# Fitting a two-helix minibinder to a ferredoxin domain

The binder covers a surface formed by a long target helix, the neighboring strands and their loops, where hydrophobic side chains mingle with polar and charged ones. The target is a (2Fe-2S) ferredoxin domain-containing protein from a Bacillota bacterium, possibly just one domain of it.

Target sequence: MSMKSIGELERIRREAAADIGLRVARSRATFVVHMGTDGLAAGARDVMVAILDELKRQGLTDCLVTQTDVTGLHARPPVVDLLIPGQASLTYTGVTPEDARRIVVRHLVGARAAAGQ

Starting binder, 66 residues: SEKLDKFEERLKKLLYGYFEAIYALQYYKSQPEKLRERARKVAKEVERYEKEIDELYEKIEKELKA

Predicted structure:
Amino acid sequence: MSMKSIGELERIRREAAADIGLRVARSRATFVVHMGTDGLAAGARDVMVAILDELKRQGLTDCLVTQTDVTGLHARPPVVDLLIPGQASLTYTGVTPEDARRIVVRHLVGARAAAGQ
Amino acid sequence: SEKLDKFEERLKKLLYGYFEAIYALQYYKSQPEKLRERARKVAKEVERYEKEIDELYEKIEKELKA
Repeated sequence: MSMKSIGELERIRREAAADIGLRVARSRATFVVHMGTDGLAAGARDVMVAILDELKRQGLTDCLVTQTDVTGLHARPPVVDLLIPGQASLTYTGVTPEDARRIVVRHLVGARAAAGQ
Repeated sequence: SEKLDKFEERLKKLLYGYFEAIYALQYYKSQPEKLRERARKVAKEVERYEKEIDELYEKIEKELKA
């Protein structure tokens, strides 16, 4: 449905804010994949794909996967931050796609997502 | 109106990225001091999103008037 008015700009913005706010409020874990120049060169896109695929394979629908353009944190890329409310954040460095899948399993399998949602 | 459709698609991508960055910023700012550098860098990312969104709003306004 094509945009027809300036009023639609405000609606689109409001809907995006609400959607992201709900996703964050419902999530029990957030993966932040560092997609800056050094991360991309080291394969961060493949890492993000692996996280998303493993979450899907495990049926985990209450996790958020996002990215940041951050670079130069004095860590070996690709870097992934795992953010779980109520816990100190975990940072993984030099992450391969296989590592990414193991991170998902280690931290999230056994604490089940709501089935069929 | 094909141009407006492309602008709308771009706008949605920018807004979702922007709000995700905002929530990441809030999270990093609430963490121990070791994550302050990440918060500072994400804050710069948020500023970039704001500029790009404002520029796109101007393009959309011009196209709607055309």

All structures and binding effects here come from computation, not experiment. Each step modifies the running best and is compared with it. Residues belong to the binder unless labelled as the target's.

## Step 1: L15->F/Y57->F

L15, in the first helix, touches target I12 and R13. Y57, in the second, touches target L9 and hydrogen-bonds to target R13. How does phenylalanine fare at both positions?

Prediction: The pair is computed to be unfavorable, and the binder's placement becomes uncertain. This step alone cannot separate their effects.

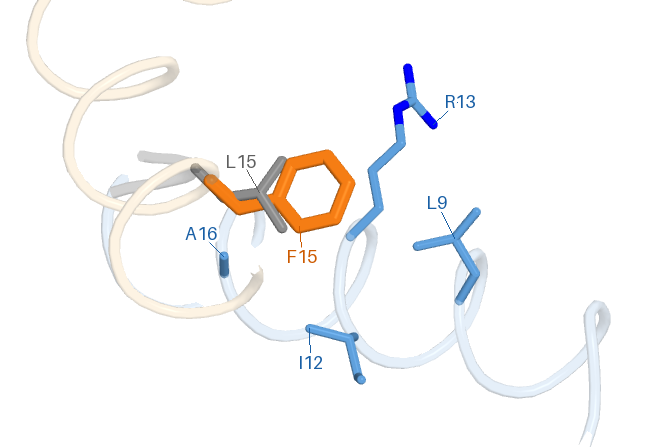
L15->F near target L9, I12, R13 and A16, with the old side chain gray, the new one orange and target residues blue. Here and below, any dashes link polar atoms that lie close in one sampled model; some don't hold up in repeat predictions, and the text doesn't count them.

## Step 2: Y57->F

What happens if Y57 alone changes, keeping the ring that meets target L9 but losing its hydroxyl?

Prediction: Predicted affinity decreases, again without a reliable placement. Phenylalanine cannot hydrogen-bond to target R13, which may explain the loss.

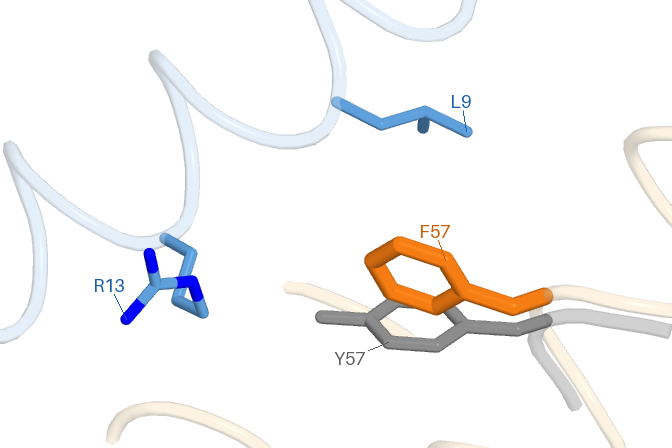
Y57->F near target L9 and R13.

## Step 3: R38->E

R38, in the second helix, touches target L73, forms a salt bridge with target D81 and hydrogen-bonds to target T91. What does reversing its charge do?

Prediction: Predicted affinity decreases sharply, and no dependable complex emerges. Glutamate probably replaces attraction to target D81 with repulsion.

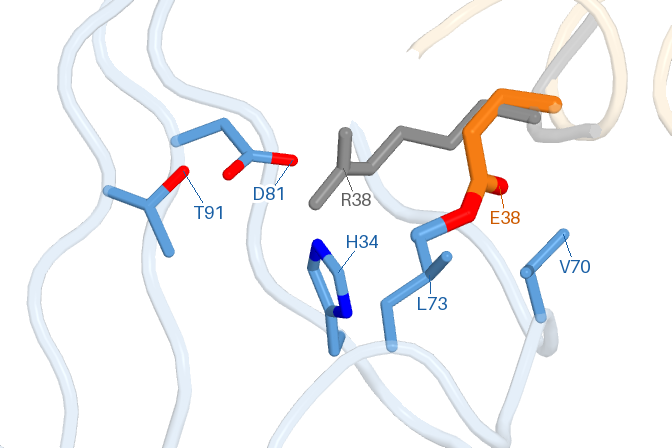
R38->E near target L73, D81 and T91.

## Step 4: Y23->H

Y23, in the first helix, lies against target I20, G21 and V24. How does a smaller, more polar ring fare?

Prediction: The change is computed to be favorable and joins the running best. H23 keeps target V24 and hydrogen-bonds to target T30, plausibly a better match where helix meets strand. Nearby, E20 still touches target T66 but loses its hydrogen bond there.

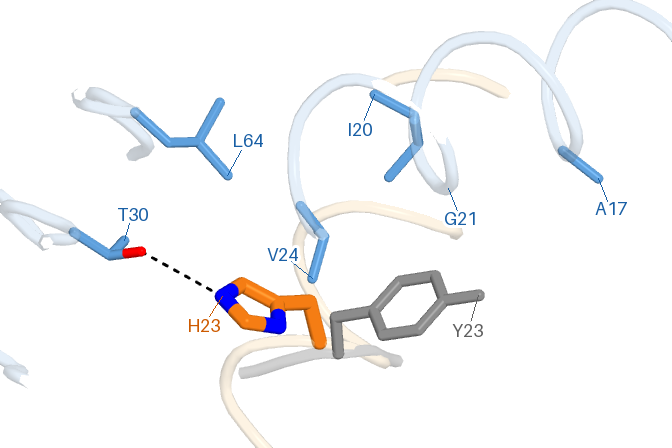
Y23->H near target I20, G21, V24 and T30.

## Step 5: R38->K

R38 now touches target H34, L73 and D81, with its salt bridge and hydrogen bond intact. What follows from substituting another positive residue?

Prediction: Predicted affinity decreases. Lysine keeps the bridge to target D81 and the bond to target T91, but nestles only against target L73. Arginine's broad, flat tip seems to contribute shape as well as charge.

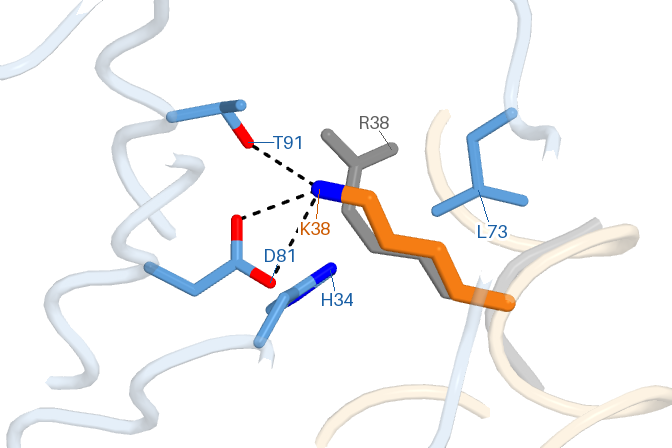
R38->K near target H34, L73, D81 and T91.

## Step 6: Y57->Q

Y57 meets target L9 and R13. How does a flexible polar side chain compare?

Prediction: Glutamine is computed to be strongly unfavorable. It only grazes target L9 and makes no bond to target R13. Since phenylalanine costs less, tyrosine's ring and hydroxyl probably both contribute.

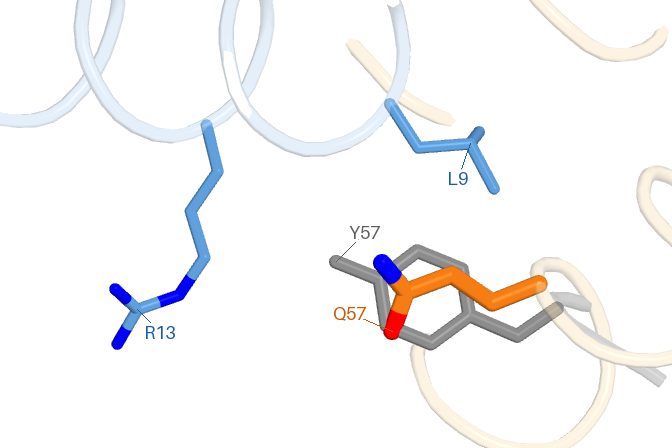
Y57->Q near target L9 and R13.

## Step 7: I60->S/K65->L

Toward the end of the second helix, I60 rests against target M3 and L9, while K65 has no lasting target contact. What do serine and leucine do here?

Prediction: Predicted affinity decreases greatly, leaving the binder's position unresolved. Losing isoleucine's hydrophobic bulk is a plausible cause, though neither change is tested alone.

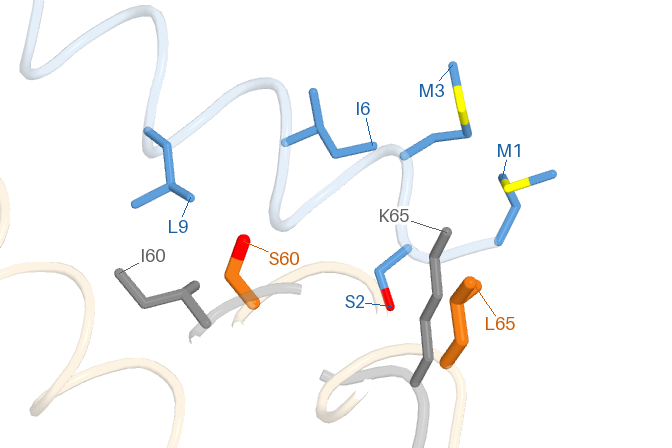
I60->S/K65->L near target M1, M3, I6 and L9.

## Step 8: H23->W/L64->W

H23 touches target V24 and bonds to target T30. L64, at the second helix's end, meets target K4, S5 and I6. What is the effect of tryptophan at both?

Prediction: The combination is computed to be strongly unfavorable, with no trustworthy arrangement of the chains. Either large ring might crowd its site.

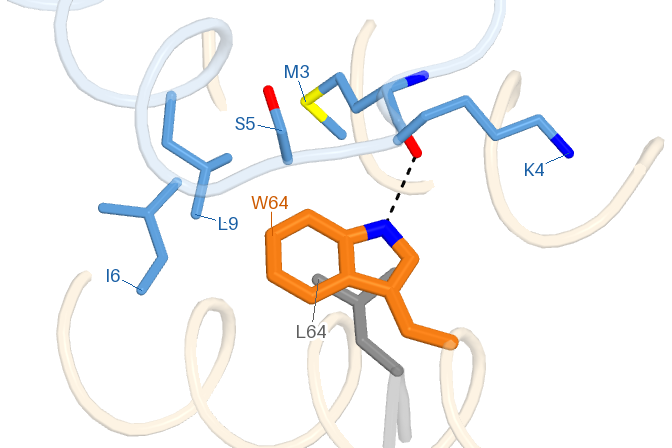
L64->W near target M3, K4, S5, I6 and L9.

## Step 9: E45->H

E45, midway along the second helix, touches target T68 and D69 and hydrogen-bonds to the latter's backbone, close to its negative side chain. How does histidine compare?

Prediction: Predicted affinity decreases. H45 touches only target D69, and E20 loses target T66. The lost backbone bond and close fit apparently outweigh any relief from repulsion.

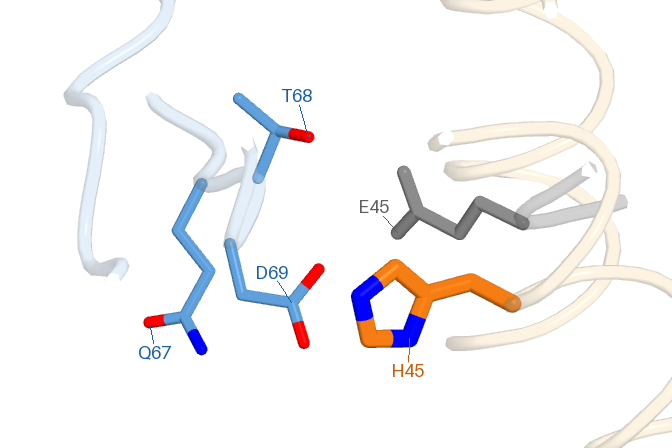
E45->H near target Q67, T68 and D69.

## Step 10: A24->Q

A24, in the first helix, just brushes target T68. What does a longer polar side chain do?

Prediction: The change is computed to be unfavorable. Q24 hydrogen-bonds to target T66 and the backbone of target Q67, while E20 loses target T66. The contacts do not readily explain this, though burying an amide may cost more than its bonds repay.

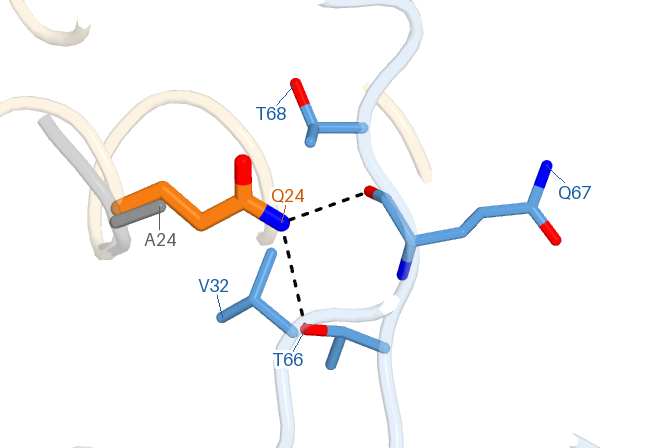
A24->Q near target V32, T66, Q67 and T68.

## Step 11: L35->Y

L35, early in the second helix, scarcely reaches target S89. What happens with tyrosine?

Prediction: Predicted affinity increases greatly, and Y35 enters the running best. It lies against target S89 and hydrogen-bonds to target S89 and T91, while K34 gains a bond to the backbone of target S89. The longer, hydroxyl-tipped side chain seems well matched to this polar strand edge.

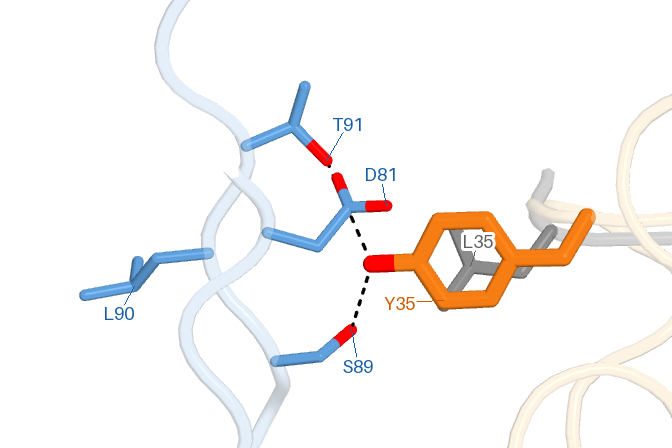
L35->Y near target D81, S89, L90 and T91.

## Step 12: E61->K

E61, late in the second helix, touches target I6. What is the effect of the opposite charge?

Prediction: Predicted affinity is essentially unchanged, and E61 stays. Lysine also touches target I6, suggesting that this contact depends on the side chain's carbon stem.

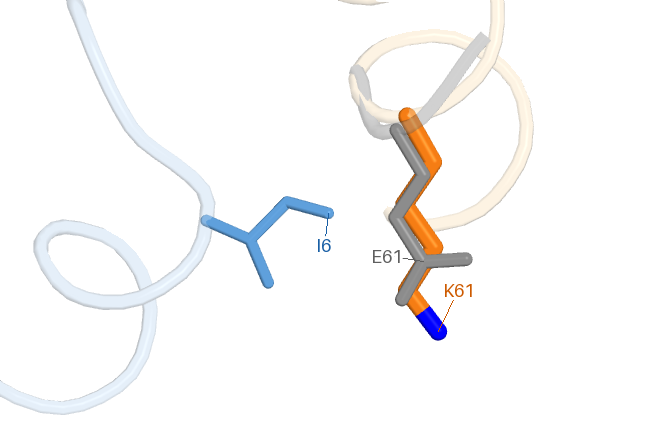
E61->K near target I6.

## Step 13: Y28->W

Y28, in the first helix, sits against target D81 and hydrogen-bonds to target H34 and D81. How does a larger ring fare?

Prediction: Tryptophan is computed to be strongly unfavorable. It touches target D81, L83 and S89 but makes neither bond. Although Y27 gains bonds to the target backbone, K34 and Y35 lose target S89. The extra bulk probably disturbs this polar network.

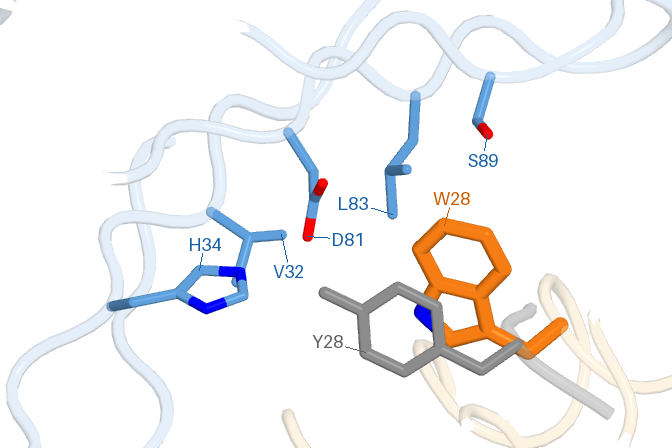
Y28->W near target H34, D81, L83 and S89.

## Step 14: Y28->L

What if Y28, the partner of target H34 and D81, becomes a smaller aliphatic residue?

Prediction: Predicted affinity decreases steeply, and the docking becomes uncertain. Both replacements lack tyrosine's hydroxyl, which points to its hydrogen bonds as important.

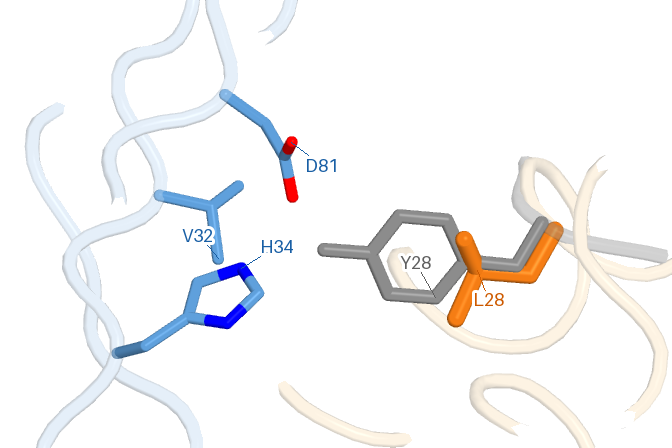
Y28->L near target V32, H34 and D81.

## Step 15: I60->L

I60 contacts target M3 and L9. How does its isomer compare?

Prediction: The swap is computed to be strongly unfavorable. L60 keeps target L9 but loses target M3. E8 also loses target M3, and the bonds from D5 to target S2 and Y28 to target H34 disappear, despite some new contacts elsewhere. Isoleucine's branching may help seat the target's N-terminal segment.

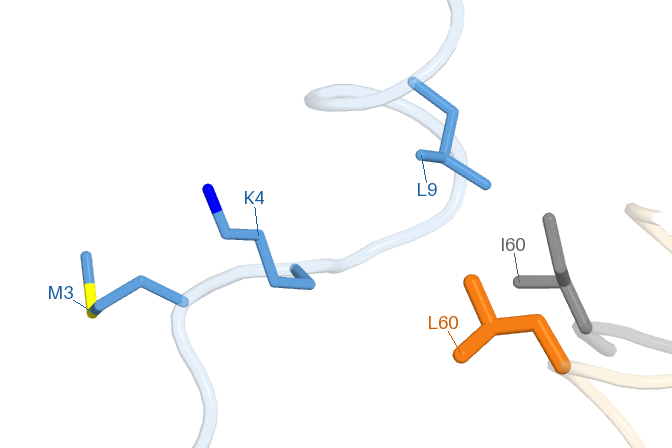
I60->L near target M3, K4 and L9.

## Step 16: L15->W/A21->L

In the first helix, L15 touches target I12 and R13, while A21 makes no persistent target contact. What follows from enlarging both?

Prediction: Predicted affinity increases, and both changes join the running best. W15 lies against target R13, L21 reaches target T68, and E8 gains a salt bridge with target R11, although R38 loses target H34 and T91. Added nonpolar contact may explain the gain, but neither change can be credited alone.

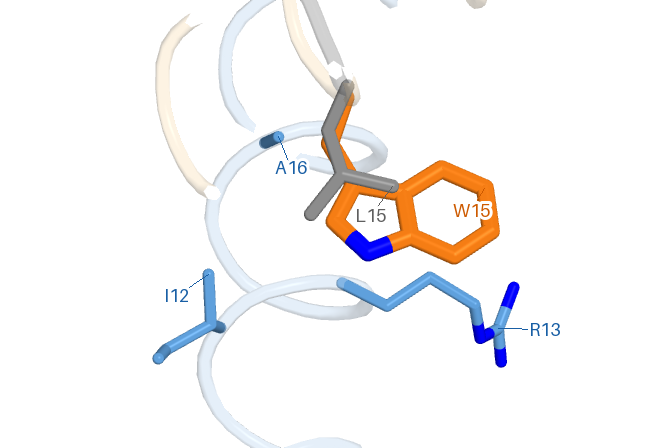
L15->W near target I12, R13 and A16.

## Step 17: R40->E

R40, in the second helix, has no regular partner on the target. What does reversing its charge do?

Prediction: The change is computed to be about neutral, so R40 remains. E40 also stays clear of the target, which probably explains the tolerance. Elsewhere, E37 gains target L73 and E20 loses a salt bridge with target R23.

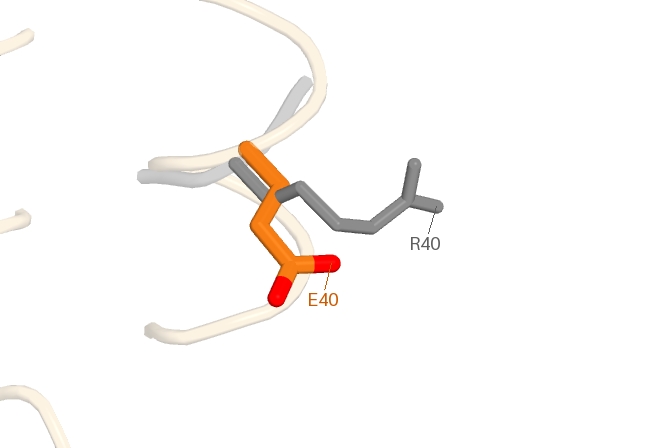
R40->E, with no target residue close enough to draw.

## Step 18: K41->L

K41, in the second helix, touches target V70 and hydrogen-bonds to the backbone of target T71 and G72. How does leucine fare?

Prediction: Predicted affinity holds about level, and K41 is retained. Leucine keeps target V70 without the bonds, suggesting that they add little over bonds to water.

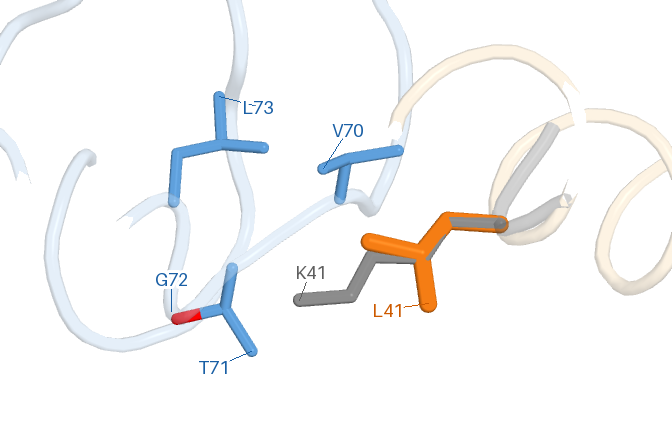
K41->L near target V70, T71, G72 and L73.

## Step 19: E61->K

E61 still touches target I6. What does lysine do now that W15 and L21 are present?

Prediction: The change is again computed to be roughly neutral and is not kept. K61 preserves the contact with target I6, while K12 loses target I12. Charge seems unimportant here.

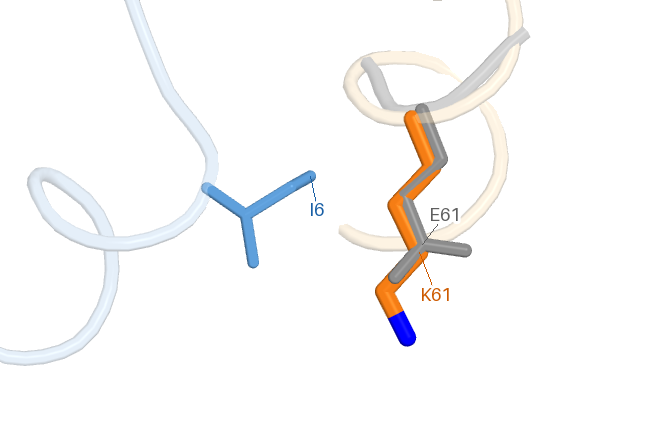
E61->K beside target I6.

## What this target wants

The best design comes from step 16 and carries L15->W/A21->L/Y23->H/L35->Y. Its predicted affinity is far above that of the start, and its interface is modelled with confidence.

Final binder: SEKLDKFEERLKKLWYGYFELIHALQYYKSQPEKYRERARKVAKEVERYEKEIDELYEKIEKELKA

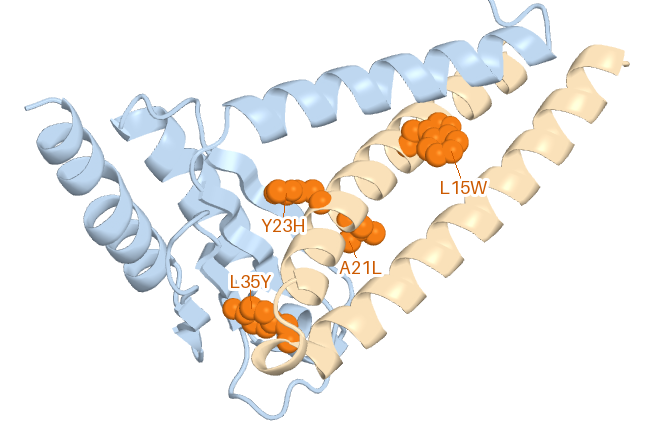
The final complex, with the target pale blue, the binder pale orange and side chains that differ from the start as orange spheres.

On the strands, the predictions favor precisely placed polar groups: Y28 for target H34 and D81, arginine at 38 for target D81, Y35 for target S89, and H23 for target T30. E45 suits the adjoining loop despite its like-charged neighbor.

Along the target helix and N-terminal segment, they favor well-fitted rings and hydrophobic side chains. Tyrosine is preferred at 57, although only its contact with target L9 persists in the final model, and isoleucine at 60. W15 and L21 are supported only as a pair. Y16 and F19 cover target A16 and I20 but remain untested.

Positions 40, 41 and 61 tolerate the replacements tried. The predictions argue against negative charge facing target D81, glutamine at 24, tryptophans at 23 and 64 together, and even conservative swaps at 28, 38, 57 and 60.